# Substitutions in a minibinder against an Actinomycetota phosphatase-domain protein

The target was a tyrosine specific protein phosphatases domain-containing protein from Actinomycetota.

Target sequence: MNKVKDSVMVSDPASWWRRLCRVTDQLHLCGDLPQSFWGARRNLKGWVDDGITHIVDVRGEYSDEDLVKKLQPQVVYAFHGTHDNGGPQKNSWFNEAVDSVVAAIRADPRNQVVVHCHMGVNRAPSLAFAAMLELGFNITDALTAIRSSRPIARILYADSAVRWYGNRHGWSEQKIAEACREAKNWHKQNPVDAGWVISRIRKEERVNACK

Starting minibinder, 71 residues: SEERKRELIKEAIEFLIRNNFSQKQVNEVEKLYSKDVSLAELISMLDEFIDVFGRNEEIKEAFRAILRKYA

Predicted starting complex, target first:
Amino acid sequence: MNKVKDSVMVSDPASWWRRLCRVTDQLHLCGDLPQSFWGARRNLKGWVDDGITHIVDVRGEYSDEDLVKKLQPQVVYAFHGTHDNGGPQKNSWFNEAVDSVVAAIRADPRNQVVVHCHMGVNRAPSLAFAAMLELGFNITDALTAIRSSRPIARILYADSAVRWYGNRHGWSEQKIAEACREAKNWHKQNPVDAGWVISRIRKEERVNACK
Amino acid sequence: SEERKRELIKEAIEFLIRNNFSQKQVNEVEKLYSKDVSLAELISMLDEFIDVFGRNEEIKEAFRAILRKYA
């Protein structure tokens, strides 16, 4: 009895949590800034030193807008919060959030956009995927680029992104369904143990809270 | 000097408590006891802290007066 390909164990998944990952020439992914003021200050400075000019924050639970405005006022901050509840993401959220990412990229080739959520596993990678579709990447290339640059990226809302993209661009339901199957098949062939990744990041989060 | 850094942190904490800053904000400043930074960097960090968390210019200026004692 052959198993479907075992989930790839990402070595040291907590080390990827807050690592700034370059996906394309102008698009980056990361987990959130640390909760502590000194940690947030340090990491935000690190993003700026690495060339980040735009932050797109998709956490539904809170915003760093005031902090970023005070510490790095030259950085453009866009808040497009959503929840990581496993259910489909709304078309209205994709419309607004993708437009923020794509507009920043198209406005200036020197702009460097980081899309982030809490862990950089589901919400932010799924938005990056949707933005890459809008920028002309095909499904497989976009998913592969994200996973290659950020191995912990589960991209849980890829189906929602494909449906949003197809609806925005007038695809038939049959074409949308075929594209969703392409994304689902990619995940089947490229599994990640997201439960283990999330548990390792939560462990690191608890260790940091005690410090 | 390590003694001056510890004195600055202590005075900053006392100011924050006296001026009804949250326990979370006080706890952030307490973490500075364990940081290996120069006195000049410590002053800069505390100046940024009060710029973010000071609720009005009077509070910010009173705190900055403390920082100037250690400059």
């Amino acid at each position: 009895m052959n198993k479907v390909k075992d989930s790839v164990m990402v070595s040291d998944p907590a080390s990827w949590w807050r690592r700034l990952c370059r996906v394309t020439d102008q698009l980056h992914l990361c987990g959130d800034l640390p909760q502590s003021f000194w940690g947030a200050r340090r990491n935000l400075k690190g993003w700026v030193d690495d060339g980040i000019t735009h932050i797109v924050d998709v956490r539904g639970e809170y915003s760093d807008e005031d902090l970023v405005k005070k510490l790095q006022p030259q950085v453009v901050y866009a808040f497009h919060g959503t929840h990581d509840n496993g259910g489909p993401q709304k078309n209205s959220w994709f419309n607004e959030a993708v437009d923020s990412v794509v507009a920043a990229i198209r406005a200036d080739p020197r702009n460097q956009v980081v899309v982030h959520c809490h862990m950089g596993v589901n919400r932010a990678p799924s938005l990056a995927f949707a933005a890459m579709l809008e920028l002309g990447f095909n499904i497989t290339d976009a998913l592969t680029a994200i996973r290659s640059s950020r191995p912990i990226a589960r991209i849980l809302y890829a189906d929602s992104a494909v449906r949003w993209y197809g609806n925005r661009h007038g695809w038939s339901e049959q074409k949308i369904a075929e594209a969703c199957r392409e994304a689902k098949n990619w995940h089947k062939q490229n599994p990640v143990d997201a439960g283990w990744v999330i548990s390792r990041i939560r462990k690191e989060e608890r260790v940091n809270a005690c410090k | 000097s390590e003694e001056r850094k510890r004195e600055l942190i202590k005075e900053a904490i006392e100011f924050l408590i006296r001026n009804n800053f949250s326990q979370k904000q006080v706890n952030e400043v307490e973490k500075l006891y364990s940081k290996d930074v120069s006195l000049a960097e410590l002053i800069s960090m505390l100046d940024e802290f009060i710029d973010v968390f000071g609720r009005n210019e009077e509070i910010k200026e009173a705190f900055r007066a403390i920082l100037r004692k250690y400059a």

The site on the target comprised two helical stretches, one bearing Phe37, Trp38 and Arg41 next to the loop residue Ser36, the other Leu67, Lys70 and Leu71. The binder faced these aromatic, aliphatic and basic side chains with helices 2 and 3.

All structures and effects on binding were computed rather than measured. Each step was built on and compared with the reference, the best design up to that point.

## Step 1: Phe49→Ser

With Phe49→Ser swapped in, the design ended up a far weaker predicted binder. Phe49, on helix 3, had rested against the target's Phe37 and Trp38. The variant could not be placed reliably, plausibly because a small polar serine cannot cover two aromatic rings.

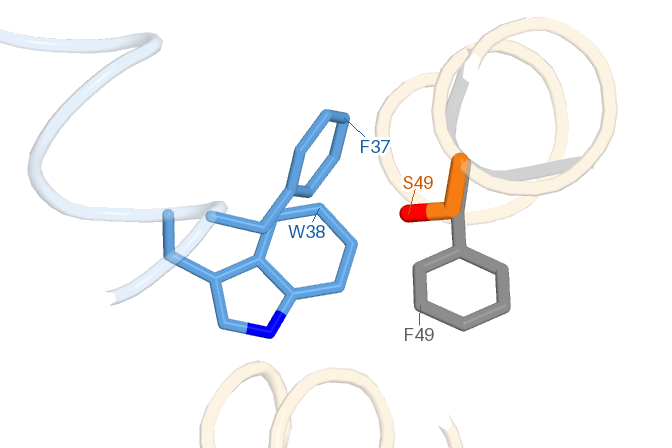
Phe49→Ser laid onto the earlier pose, with the old side chain gray, the new one orange and target Phe37 and Trp38 blue. In every panel, a dashed line is a polar contact in that particular model; the text follows the consensus of the predictions, so the two can differ.

## Step 2: Glu28→Gln and Met45→Ile

According to the model, Glu28→Gln with Met45→Ile likely diminished binding greatly. Glu28, on helix 2, had touched target Ser36, Phe37 and Trp38 and hydrogen-bonded to the Phe37 backbone, while binder Met45, on helix 3, met Trp38. No dependable pose emerged, and either the lost charge or the branched isoleucine could have been responsible.

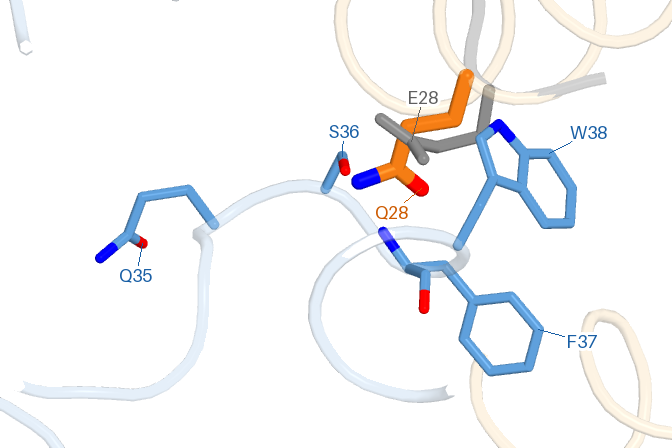
Glu28→Gln beside target Gln35, Ser36, Phe37 and Trp38.

## Step 3: Lys35→Arg and Glu48→His

The predicted affinity of the Lys35→Arg, Glu48→His variant decreased sharply. The binder's loop residue Lys35 had lain against target Trp38, and Glu48, on helix 3, had formed a salt bridge with target Arg41 and touched Leu71. Histidine cannot supply that negative charge, but an uncertain pose and a second substitution left the cause open.

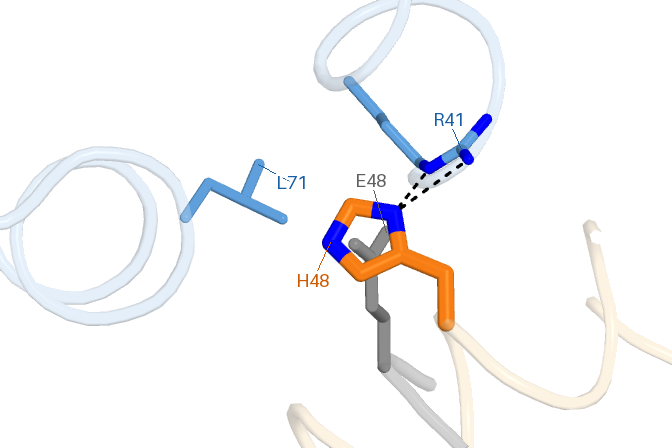
Glu48→His with target Arg41 and Leu71.

## Step 4: Ser44→Thr and Glu48→Asp

In the Ser44→Thr, Glu48→Asp variant, modelled recognition of the target was much improved, and it became the reference. On helix 3, Ser44 had made no lasting contact, whereas Thr44 grazed target Arg41. Asp48 kept the salt bridge to Arg41 and the contact with target Leu71. The shorter acid may have held that bridge at less cost in flexibility, although neither substitution was tested alone.

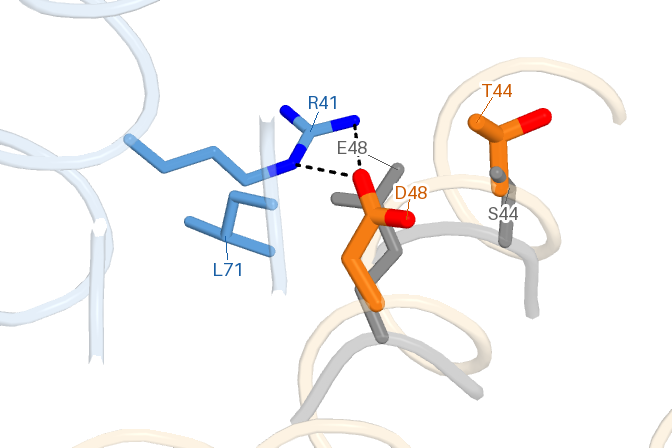
Glu48→Asp and Ser44→Thr near target Arg41 and Leu71.

## Step 5: Glu28→Leu

The Glu28→Leu variant was expected to lose much of its affinity. Its placement was unresolved, but a leucine side chain cannot accept the hydrogen bond that glutamate took from the backbone of target Phe37. Hydrophobic bulk apparently could not replace that polar anchor.

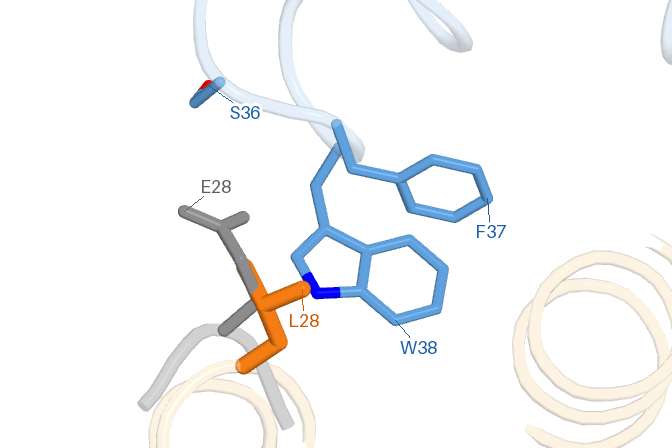
Glu28→Leu beside target Ser36, Phe37 and Trp38.

## Step 6: Glu28→Asn and Met45→Arg

Relative to the reference, Glu28→Asn with Met45→Arg made a far poorer predicted binder, with no trustworthy pose. Asparagine may have been too short to reach the target backbone. Met45 had contacted target Trp38 and Arg41, so arginine there could also have brought two positive charges together.

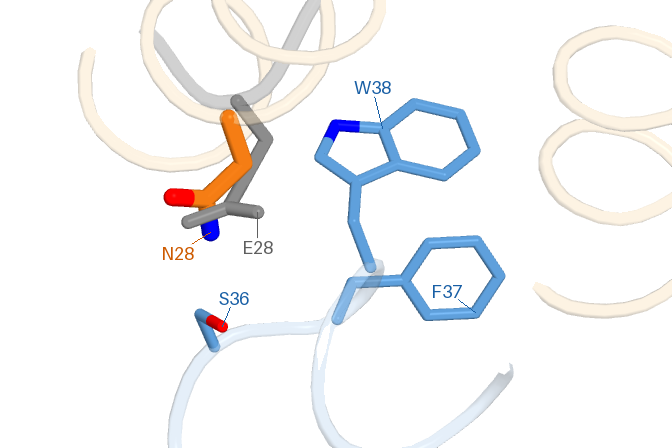
Glu28→Asn laid onto the earlier pose, with target Ser36, Phe37 and Trp38.

## Step 7: Asp51→Asn

Swapping in Asp51→Asn gave a stronger predicted binder and a new reference. Asp51, on helix 3, had only brushed target Lys70, whereas Asn51 hydrogen-bonded to its backbone. An amide can donate a hydrogen bond where a carboxylate cannot, which probably outweighed the loss of contact between binder Val52 and target Lys70.

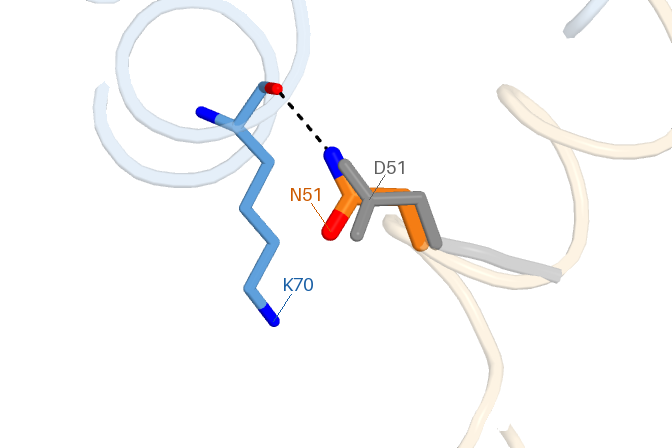
Asp51→Asn next to target Lys70.

## Step 8: Lys5→Arg and Lys31→Glu

The model suggested that Lys5→Arg with Lys31→Glu had little effect on binding, so the reference stood. Position 5, on helix 1, made no steady contact with either side chain. Position 31, on helix 2, traded a glancing contact with target Lys211 for one with Trp38. Binder Glu28 stopped packing against Trp38, at no evident net cost.

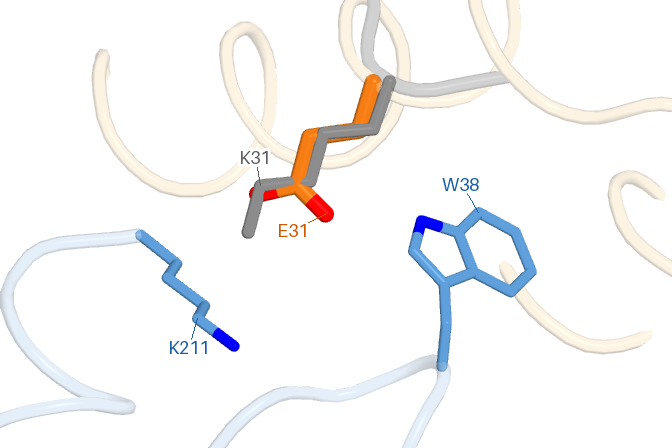
Lys31→Glu with target Trp38 and Lys211.

## Step 9: Thr44→Trp and Phe49→Met

Computed affinity for the Thr44→Trp, Phe49→Met variant fell steeply, and the complex was poorly defined. Tryptophan may have crowded target Arg41, which threonine had only skimmed. Equally, flexible methionine may have covered target Phe37 and Trp38 less well than a flat ring.

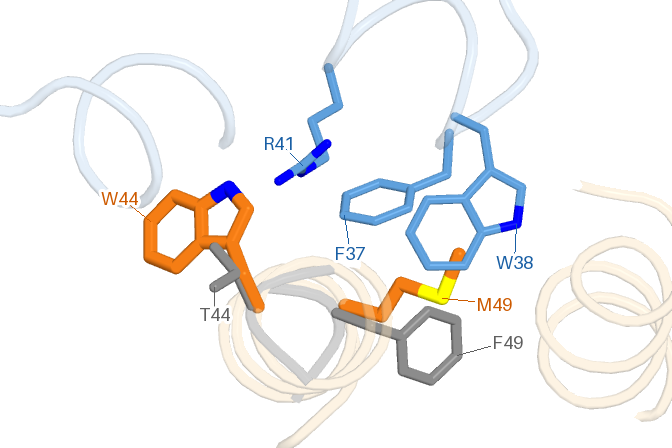
Thr44→Trp and Phe49→Met laid onto the earlier pose, with target Phe37, Trp38 and Arg41.

## Step 10: Thr44→Gln and Val52→Pro

With Thr44→Gln and Val52→Pro, predicted recognition was far poorer than in the reference. Thr44 had been peripheral, but Val52 had nestled among target Phe37, Leu67 and Leu71. Proline lacks a backbone amide hydrogen and may have distorted helix 3, though there was no reliable pose and glutamine could have contributed.

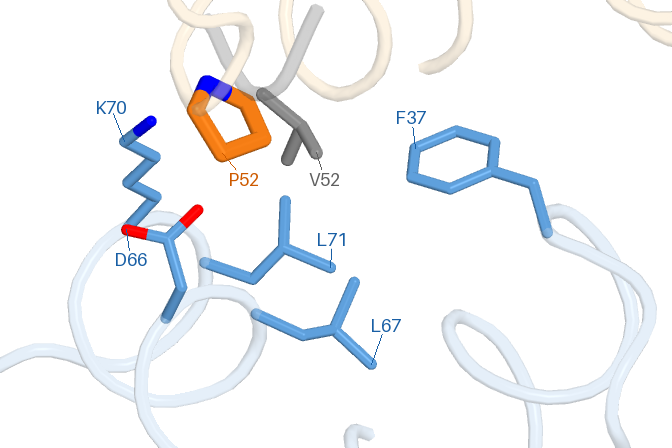
Val52→Pro laid onto the earlier pose, with target Phe37, Asp66, Leu67, Lys70 and Leu71.

## Step 11: Phe49→Tyr and Val52→Ala

The Phe49→Tyr, Val52→Ala variant was predicted to lose a great deal of affinity. Tyr49 still met target Phe37 and Trp38, while Ala52 kept Phe37 but no longer reached target Leu67 or Leu71. The lost hydrophobic packing offered a likely explanation, without excluding a penalty from the tyrosine hydroxyl.

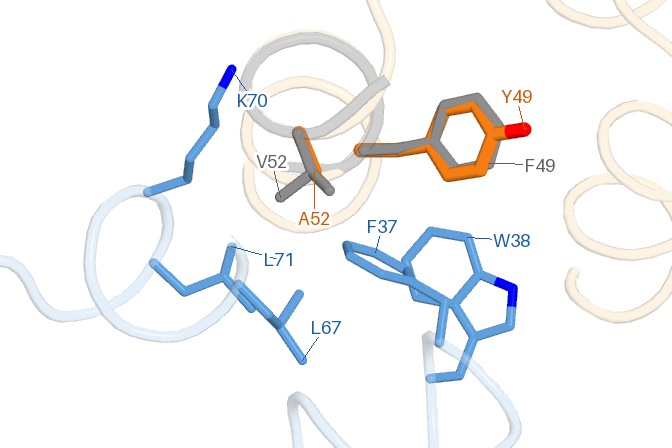
Val52→Ala and Phe49→Tyr among target Phe37, Trp38, Leu67, Lys70 and Leu71.

## Step 12: Asp48→Val and Phe49→Met

Against the reference, Asp48→Val with Phe49→Met made a much poorer binder in the model, which found no convincing placement. The pair removed both the acid facing target Arg41 and the ring facing target Phe37 and Trp38. Either loss might have sufficed.

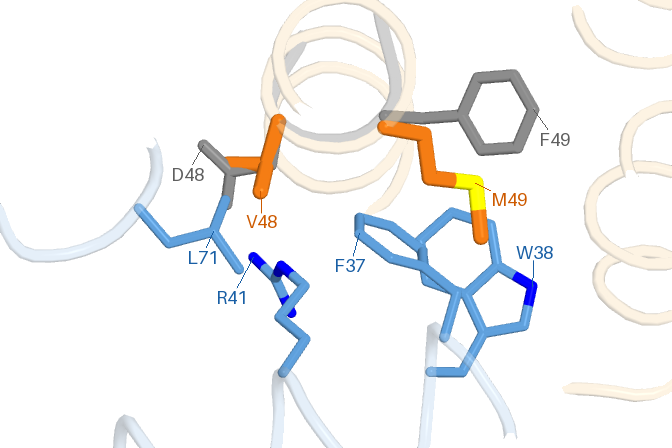
Asp48→Val and Phe49→Met laid onto the earlier pose, with target Phe37, Trp38, Arg41 and Leu71.

## Step 13: Asn27→Glu and Lys35→Met

With Asn27→Glu and Lys35→Met swapped in, predicted binding ended up stronger, and both were carried forward. Position 27, on helix 2, had no persistent target contact before or after. Met35 preserved the packing against target Trp38 while removing a positive charge near target Arg42, and binder Glu28 gained a hydrogen bond to the Trp38 backbone. Relief of repulsion was a plausible cause, but the credit belonged to the pair.

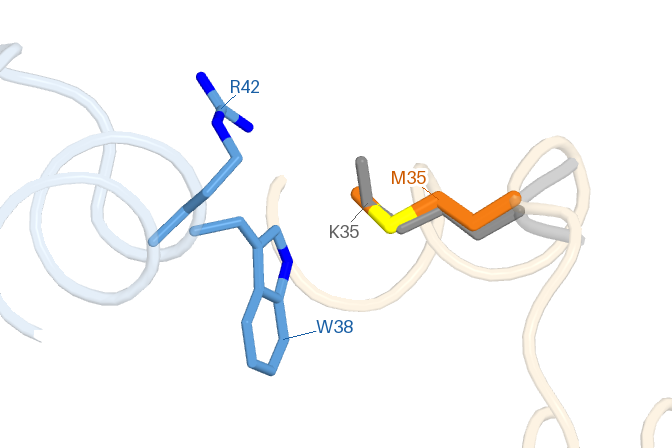
Lys35→Met near target Trp38 and Arg42.

## Step 14: Asp48→Glu and Asn51→Asp

By the model's account, restoring two starting residues through Asp48→Glu and Asn51→Asp likely weakened binding severely. Glu48 retained the salt bridge with target Arg41 but no longer packed against it. Asp51 hydrogen-bonded to target Lys70 through its own backbone instead. Binder Val52 regained contact with that lysine, and binder Lys60 came close to it, possibly adding repulsion. The salt bridge alone evidently did not secure a good fit.

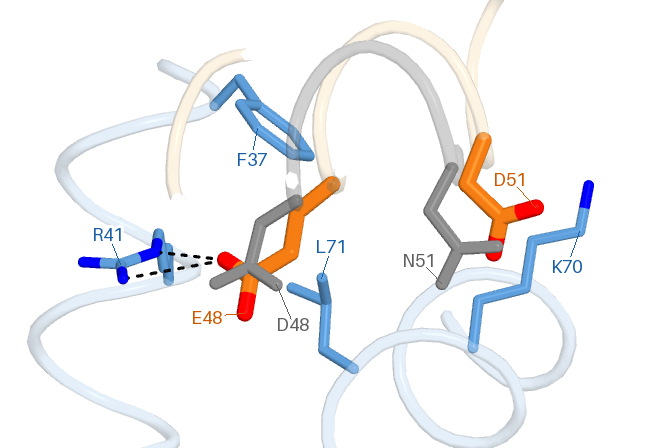
Asp48→Glu and Asn51→Asp with target Phe37, Arg41, Lys70 and Leu71.

## Step 15: Val52→Gln and Phe53→Trp

The modelled affinity of the Val52→Gln, Phe53→Trp variant dropped greatly, and its position on the target was uncertain. Glutamine would put a polar group where valine had met target Phe37, Leu67 and Leu71. Phe53, also on helix 3, had leaned on Phe37, where tryptophan may have been too large.

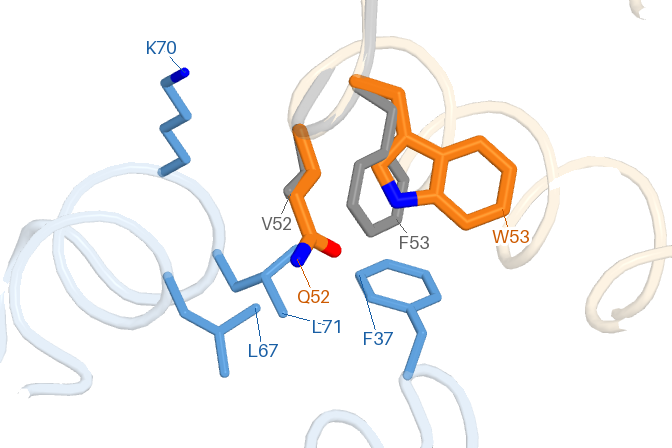
Val52→Gln and Phe53→Trp laid onto the earlier pose, with target Phe37, Leu67, Lys70 and Leu71.

## Step 16: Asp48→Ser

In the Asp48→Ser variant, computed recognition was poorer than in the reference. Serine hydrogen-bonded to target Arg41 but gave up the salt bridge and the packing against Arg41 and Leu71. A neutral hydroxyl seemed to do only part of aspartate's work.

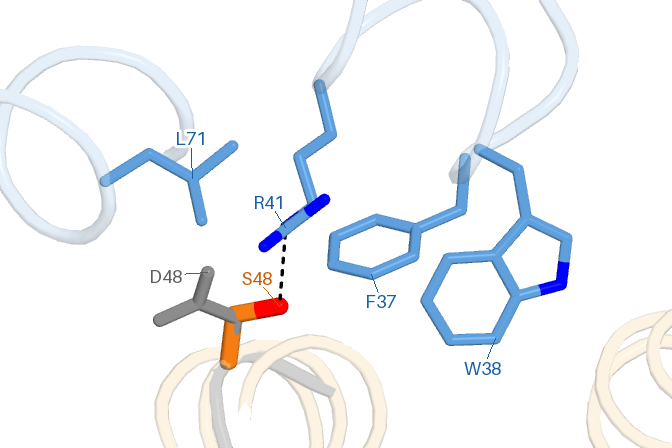
Asp48→Ser with target Phe37, Trp38, Arg41 and Leu71.

## Step 17: Glu28→Leu and Asn51→Tyr

The Glu28→Leu, Asn51→Tyr variant was expected to suffer a large loss of affinity. Leu28 touched target Phe37 and kept its own backbone hydrogen bond to Trp38, but the side-chain bonds to the backbone of both residues disappeared. Tyr51 lay against target Lys70, as Val52 now did, without asparagine's hydrogen bond. In keeping with step 5, packing appeared a poor exchange for polar anchoring.

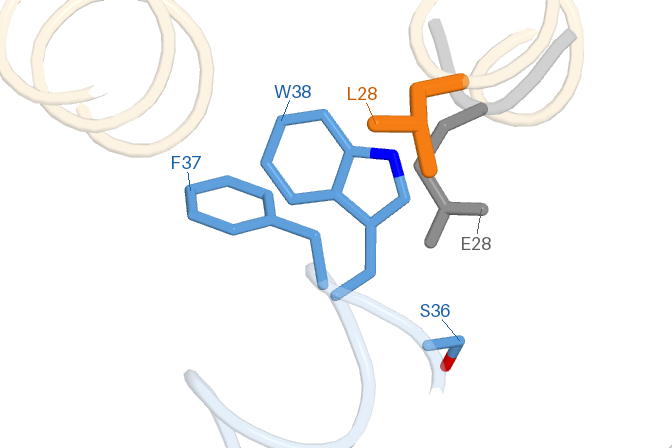
Glu28→Leu with target Ser36, Phe37 and Trp38.

## The resulting design and the target's preferences

The best design was that of step 13, carrying Asn27→Glu, Lys35→Met, Ser44→Thr, Glu48→Asp and Asp51→Asn. It was predicted to bind far better than the start, with a confidently modelled interface.

Final sequence: SEERKRELIKEAIEFLIRNNFSQKQVEEVEKLYSMDVSLAELITMLDDFINVFGRNEEIKEAFRAILRKYA

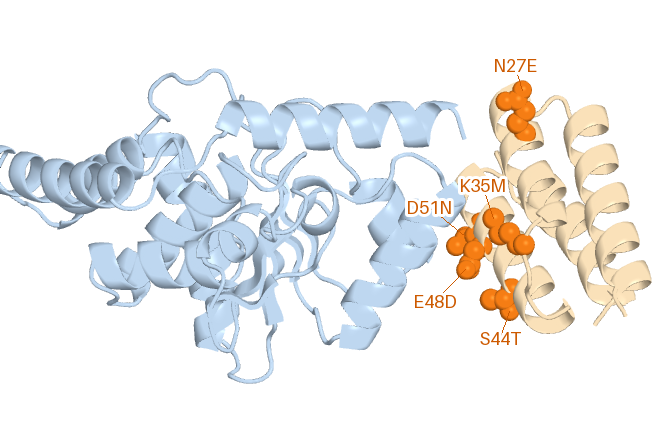
The whole final complex, with the target pale blue, the binder pale orange and side chains that differ from the start as orange spheres.

The predictions favored a hydrophobic cover for the target's two rings. Binder Phe49 spanned both, Phe53 met Phe37, and binder Lys31, Leu32, Met35 and Met45 gathered around Trp38. A compact, branched valine at position 52 linked target Phe37 with Leu67 and Leu71. Around this core they favored three polar anchors: glutamate at 28 for the backbone of target Phe37 and Trp38, a short acid at 48 for target Arg41, and an amide at 51 for the backbone of target Lys70.

Single substitutions argued against leucine at 28, serine at 48 or 49, and aspartate at 51. Paired substitutions suggested, less firmly, avoiding positive charge at 35 or 45, any other replacement tried for Glu28 or Phe49, and a smaller, polar or helix-breaking residue at 52.